The target is the BH1254 protein of Halalkalibacterium halodurans, or possibly one domain of it. The site is a surface of β-strands and an adjoining loop, and the binder is a helical minibinder of 84 residues.

Target sequence: MDCLASQRYVLIRQEIGWIEKRTIEETFEMHLFPDQLVTSSETFPLKQILDISYRKSEEDMGYLYLHTTSGVRTFIIKDDPKPFVQAFHRLTKGDAYLS

Starting binder: MSEARRRMEEAARKAREVREYFGRGGRAEDLRESERDLREALRELREEYRRNPEGSDPGALEFVEDTVWMIERHREILERARRQ

Predicted starting complex, target first:
Amino acid sequence: MDCLASQRYVLIRQEIGWIEKRTIEETFEMHLFPDQLVTSSETFPLKQILDISYRKSEEDMGYLYLHTTSGVRTFIIKDDPKPFVQAFHRLTKGDAYLS
Amino acid sequence: MSEARRRMEEAARKAREVREYFGRGGRAEDLRESERDLREALRELREEYRRNPEGSDPGALEFVEDTVWMIERHREILERARRQ
Repeated sequence: MDCLASQRYVLIRQEIGWIEKRTIEETFEMHLFPDQLVTSSETFPLKQILDISYRKSEEDMGYLYLHTTSGVRTFIIKDDPKPFVQAFHRLTKGDAYLS
Repeated sequence: MSEARRRMEEAARKAREVREYFGRGGRAEDLRESERDLREALRELREEYRRNPEGSDPGALEFVEDTVWMIERHREILERARRQ
């Protein structure tokens, strides 16, 4: 498998019990391949991903959005997603970018 | 103050429901009423934040803003894809 890029994301849940609340973070990765994008829970043929966008400040968590033909998948991210998104655009737009 | 916070939490809860619906493959057309409600709430929450920043929850406000932005972006992306 020729993984072209990876993006770490987290799932956050709170355990609410009788005594305390706890925040649990688990880290996952999504992987970009020439023909598909694979998350921990889904595999998307690349043609089903219309675009990838994100909103993130440098020092805090942010969001990455997969805009698919079947809705928008939201991922919480801590790492800069620019290299991953650029790799996606290179793959889906080819090398026609200049400037 | 607790009223402003309650309103922010309610809007954030609605925004979370929208994100969950989208994540299960829900259609954008099914969300037009929810989007309208979130935009109205957002306008009111921004004005309340301006008047009383100490009684507001900026994290919840940002979450609602990001949700509205994501819906707008998705609609633009769908429209672009249909034109090609």

All structures here are predictions, and each effect on binding is computed from them, not measured.

In the starting model, binder helix 3 lies across the strands. Its Asp66 forms a salt bridge with target Arg55, Trp69 and Met70 cover target Tyr65, and Arg73, His74 and Ile77 surround target His67. Helix 1 reaches target Tyr65, Val72 and Arg73. Each variant is compared with the template, the best design so far, from which it is made.

## Variant 1

Combining p.Asp66Pro and p.His74Val is predicted to hurt binding badly. The swaps remove the charge paired with target Arg55 and the ring that hydrogen-bonds to target His67, and proline may also distort helix 3. No reliable pose emerges, and the effects cannot be separated.

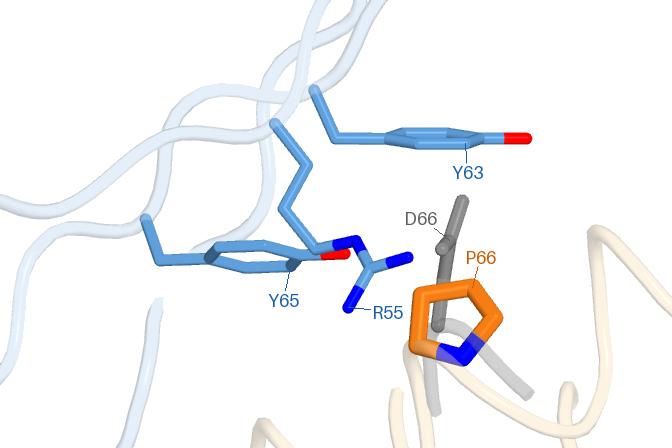
Swap p.Asp66Pro overlaid on the template's pose near target Arg55, Tyr63 and Tyr65, with the old side chain gray, the new one orange and target residues blue. Throughout, dashed lines are the polar contacts of just the one model drawn; some don't hold up in repeat predictions, and the text doesn't count them.

## Variant 2

Together, p.Arg19Phe, p.Tyr21Phe and p.Gly25Asn yield a binder expected to grip less firmly than the template. Phenylalanine cannot reproduce the hydrogen bond from binder Arg19 to target Tyr65, while binder Tyr21 and Gly25 have little contact to lose. The variant's placement is uncertain, so the cause stays open.

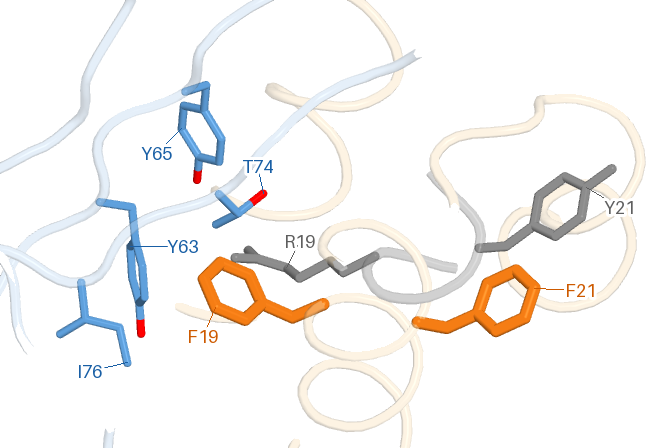
Swaps p.Arg19Phe and p.Tyr21Phe, with target Tyr63, Tyr65 and Thr74.

## Variant 3

With p.Phe22Asn, the modelled binder holds the target less firmly. Binder Phe22 rests against target Val72, whereas asparagine meets target Gly71 and hydrogen-bonds to the Val72 backbone. Binder His74 also gains contact with Gly71. These gains apparently do not repay the loss of nonpolar cover over the valine.

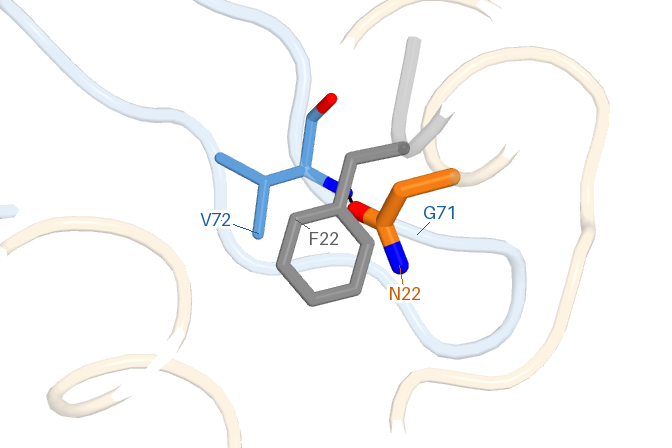
Swap p.Phe22Asn beside target Gly71 and Val72.

## Variant 4

Once p.Asp66Asn is made, the predicted interaction is undermined. Asparagine has nearly the shape of aspartate but no charge. Although the new pose is unreliable, this suggests that the salt bridge to target Arg55 matters.

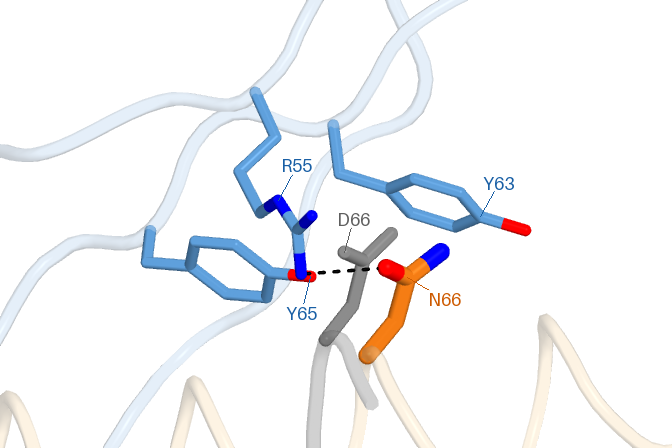
Swap p.Asp66Asn, with target Arg55, Tyr63 and Tyr65.

## Variant 5

The p.Met70His swap greatly weakens predicted binding. The binder's flexible, nonpolar methionine fits against target Tyr65 and Val72. A rigid, more polar ring probably suits that patch poorly, though there is no dependable pose to confirm it.

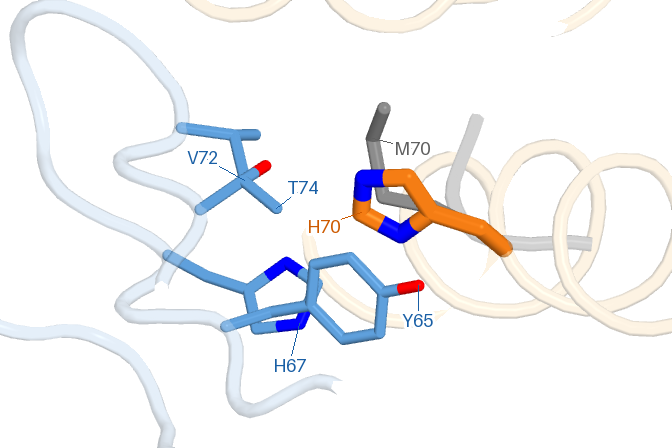
Swap p.Met70His, with target Tyr65, His67 and Val72.

## Variant 6

The combination of p.Arg73Leu, p.His74Leu and p.Ala81Asn is computed to hurt binding severely. In the template, Arg73 and His74 lean on target His67, and Ala81 touches target Leu50. Losing the His74 hydrogen bond or setting a polar group beside Leu50 could each contribute, but the new contacts are unresolved.

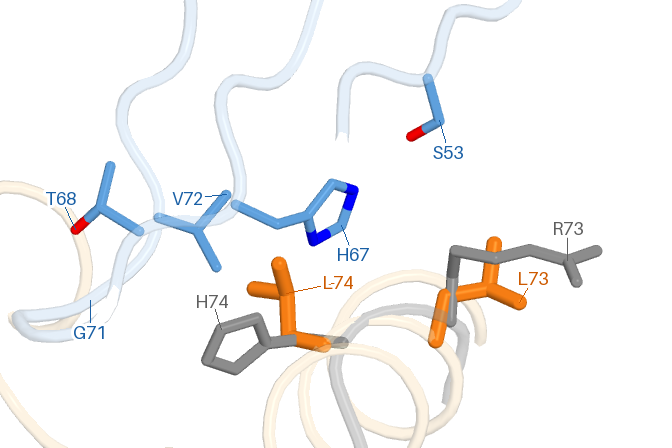
Swaps p.His74Leu and p.Arg73Leu overlaid on the template's pose, with target Ser53, His67 and Val72.

## Variant 7

Making p.Arg19Gly, p.Leu78Asp and p.Ala81Leu yields a binder predicted to grip far less firmly. Glycine gives up the hydrogen bond to target Tyr65 and may loosen helix 1. The other swaps bring charge and bulk near the nonpolar target Leu50. Without a trustworthy pose, these remain possible causes only.

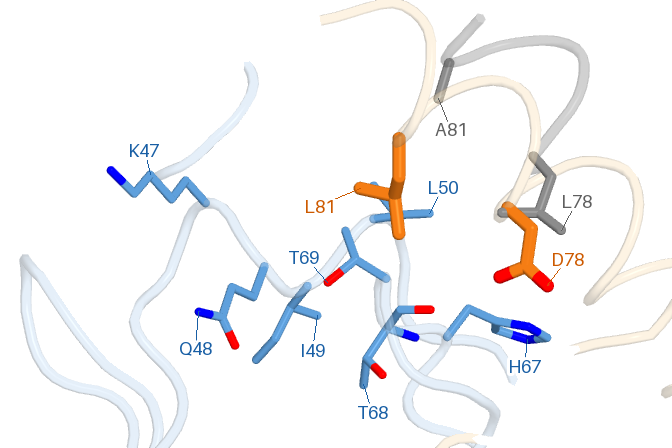
Swaps p.Ala81Leu and p.Leu78Asp overlaid on the template's pose, with target Gln48, Leu50 and Thr69.

## Variant 8

With p.Met70Glu and p.Leu78Phe, the binder's predicted hold is much weaker. It finds no clear placement. A charge against target Tyr65 and Val72 is plausibly costly, in line with variant 5, but the larger residue near target Leu50 may share the blame.

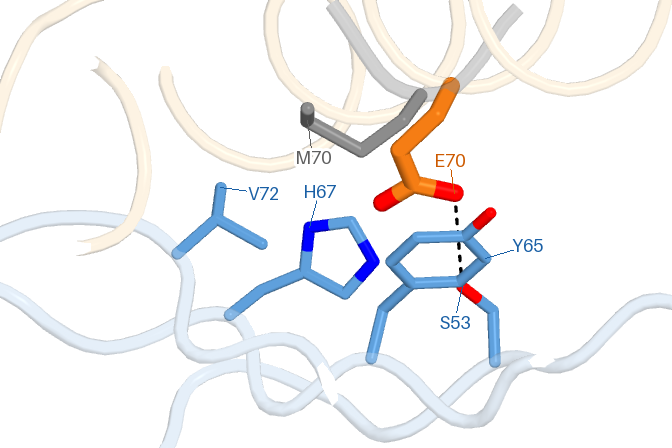
Swap p.Met70Glu, with target Tyr65, His67 and Val72.

## Variant 9

Once p.Asp66Met is made, the computed interaction is severely undermined, and the pose becomes uncertain. Methionine could lie along target Arg55 but cannot pair with its charge. As asparagine also loses here, the acidic group looks like the important feature.

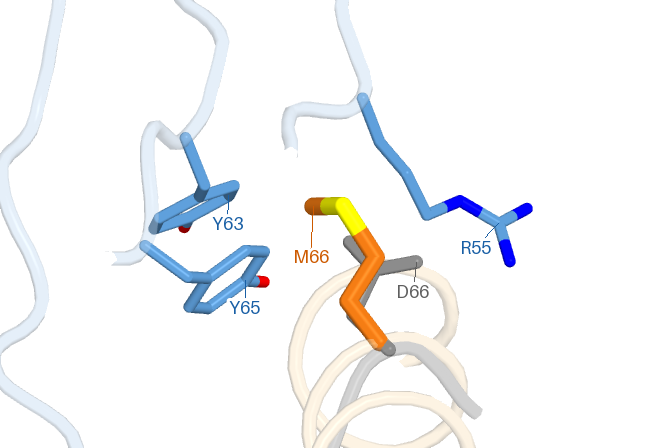
Swap p.Asp66Met, with target Arg55, Tyr63 and Tyr65.

## Variant 10

The p.Glu62Lys swap strengthens predicted binding, and this variant becomes the template. Neither side chain makes steady contact with the target in this comparison, though binder Arg19 newly touches target Tyr63. The charge reversal may act indirectly; the contacts do not clearly explain the gain.

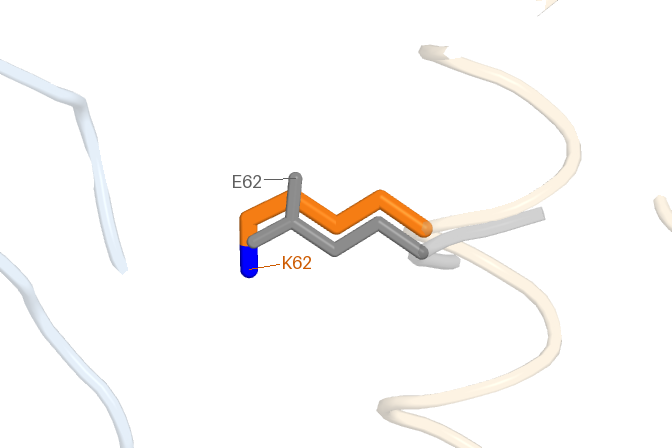
Swap p.Glu62Lys, with no target residue near enough to draw.

## Variant 11

Pairing p.Gly25Asn with p.Leu78Tyr is expected to hurt binding. Binder loop residue 25 still grazes target Ser70 but no longer target Arg73, and residue 78 only brushes target Leu50 either way. Elsewhere, binder Arg19 leaves target Tyr63, and binder Arg73 loses a salt bridge that the template makes with target Asp51. The cost may therefore be indirect.

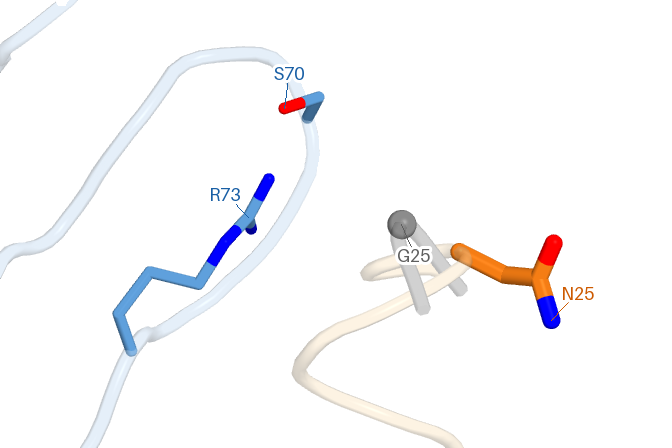
Swap p.Gly25Asn near target Ser70 and Arg73.

## Variant 12

Together, p.Trp69Ala and p.Ile77Tyr yield a binder with a far looser predicted grip. Alanine cannot replace the broad ring spanning target Ser53, Arg55 and Tyr65. Tyrosine may crowd the spot where isoleucine meets target Leu50, Asp51 and His67. No convincing pose results, and either swap could be responsible.

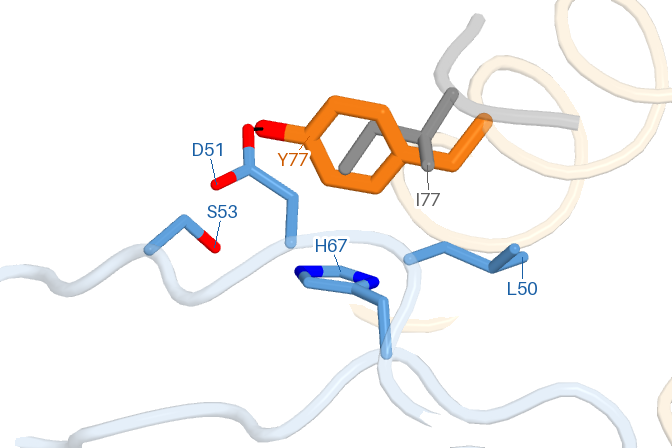
Swap p.Ile77Tyr, with target Leu50, Asp51 and His67.

## Variant 13

With p.Phe22Leu and p.Ile77Leu, the modelled binder holds the target more firmly, and both swaps enter the template. Binder Leu22 keeps nonpolar contact with target Val72 and adds a hydrogen bond between their backbones. Binder Leu77 retains the isoleucine's partners, while its neighbor Leu78 settles against target Leu50.

The gain comes even though binder Asp66 loses contact with target Tyr63 and binder Arg80 loses its salt bridge to target Asp51. A better nonpolar fit is plausible, but neither swap can be credited alone.

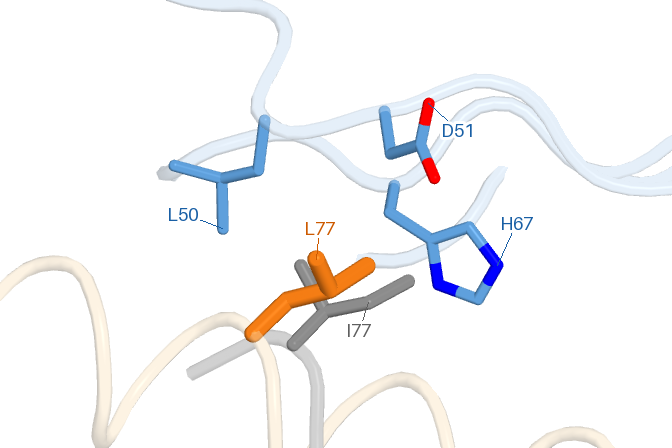
Swap p.Ile77Leu, with target Leu50, Asp51 and His67.

## Variant 14

Once p.Arg19Val, p.Ser34Pro and p.His74Tyr are made, the predicted interaction is greatly strengthened, and all three join the template. Binder Tyr74 gives up the histidine's hydrogen bond to target His67 but still lies against His67 and Val72. Its longer side chain also reaches target Gly71 and hydrogen-bonds to the backbone of Thr68 and Gly71.

Binder Val19 trades the arginine's contacts with target Tyr65 for packing against Thr74, and binder Asp66 regains target Tyr63. Pro34, in helix 2, has no lasting target contact. Tyrosine's mix of ring packing and backbone bonding is an attractive explanation, but no variant isolates it.

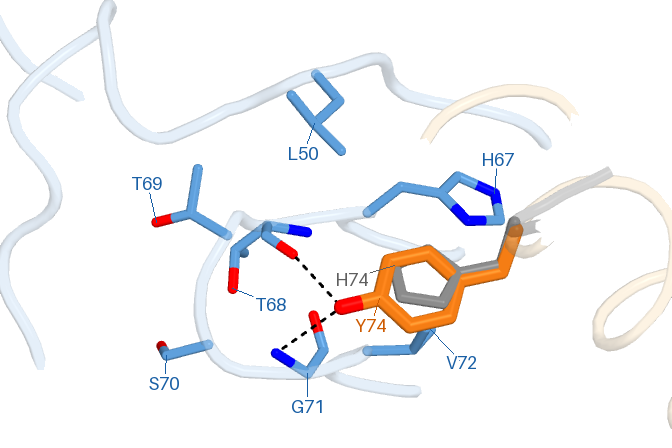
Swap p.His74Tyr, with target His67, Thr68, Gly71 and Val72.

## Variant 15

The swaps p.Leu77Arg and p.Ala81Glu sharply weaken predicted binding. Binder Leu77 sits against target Leu50, Asp51 and His67, while Ala81 now only skims Leu50. Arginine might seem a partner for Asp51, yet no credible pose appears. Charged groups around Leu50 probably spoil the nonpolar packing.

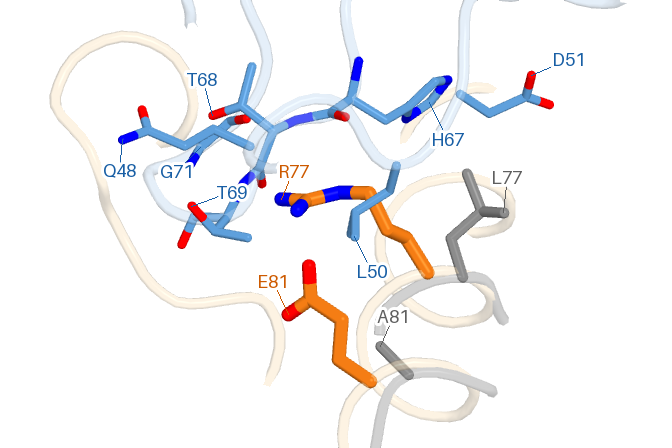
Swaps p.Leu77Arg and p.Ala81Glu overlaid on the template's pose, with target Leu50, Asp51 and His67.

## Variant 16

The p.Arg73Lys change is about neutral for predicted binding, and the template keeps arginine. Lysine preserves both the salt bridge to target Asp51 and the contact with target His67, suggesting that either long, positive side chain serves.

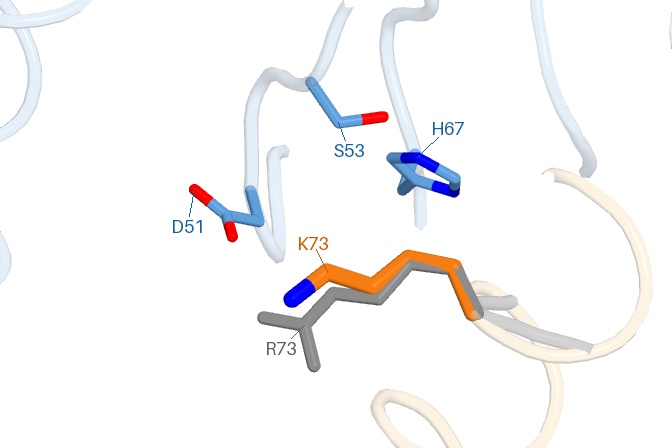
Swap p.Arg73Lys, with target Asp51, Ser53 and His67.

## The resulting design

The best design is variant 14, predicted to bind far better than the start and modelled with a confident interface. It carries p.Arg19Val, p.Phe22Leu, p.Ser34Pro, p.Glu62Lys, p.His74Tyr and p.Ile77Leu.

Final binder: MSEARRRMEEAARKAREVVEYLGRGGRAEDLREPERDLREALRELREEYRRNPEGSDPGALKFVEDTVWMIERYRELLERARRQ

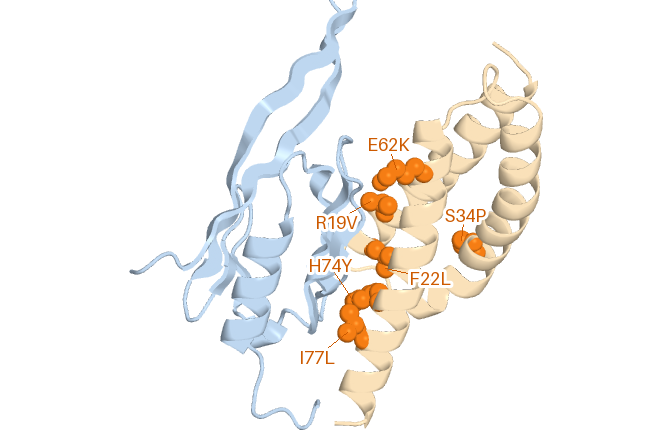
The whole final complex, with the target pale blue, the binder pale orange and side chains that differ from the start as orange spheres.

## What the target wants

The predictions favor a helix 3 with a nonpolar center and complementary charges alongside. Single swaps give the clearest evidence: aspartate at binder position 66 for target Arg55, methionine at 70 for target Tyr65 and Val72, and arginine or lysine at 73 for target Asp51. Combined swaps support, less directly, a broad ring at 69, tyrosine at 74 reaching the target backbone, and leucines at 77 and 78 against target Leu50.

On helix 1, the models favor a nonpolar residue at 22 over target Val72, with binder Leu22 and Gly23 making backbone hydrogen bonds to that strand. Valine is accommodated at 19. Back on helix 3, lysine is preferred to glutamate at 62 and hydrogen-bonds to the target Arg55 backbone in the final model, though no steady contact appears when it is first introduced.

The predictions argue against neutralizing binder position 66 or making 22 or 70 polar. More tentatively, they disfavor shrinking 69, putting an aliphatic residue at 74, and bringing charges or bulky rings to the positions around target Leu50.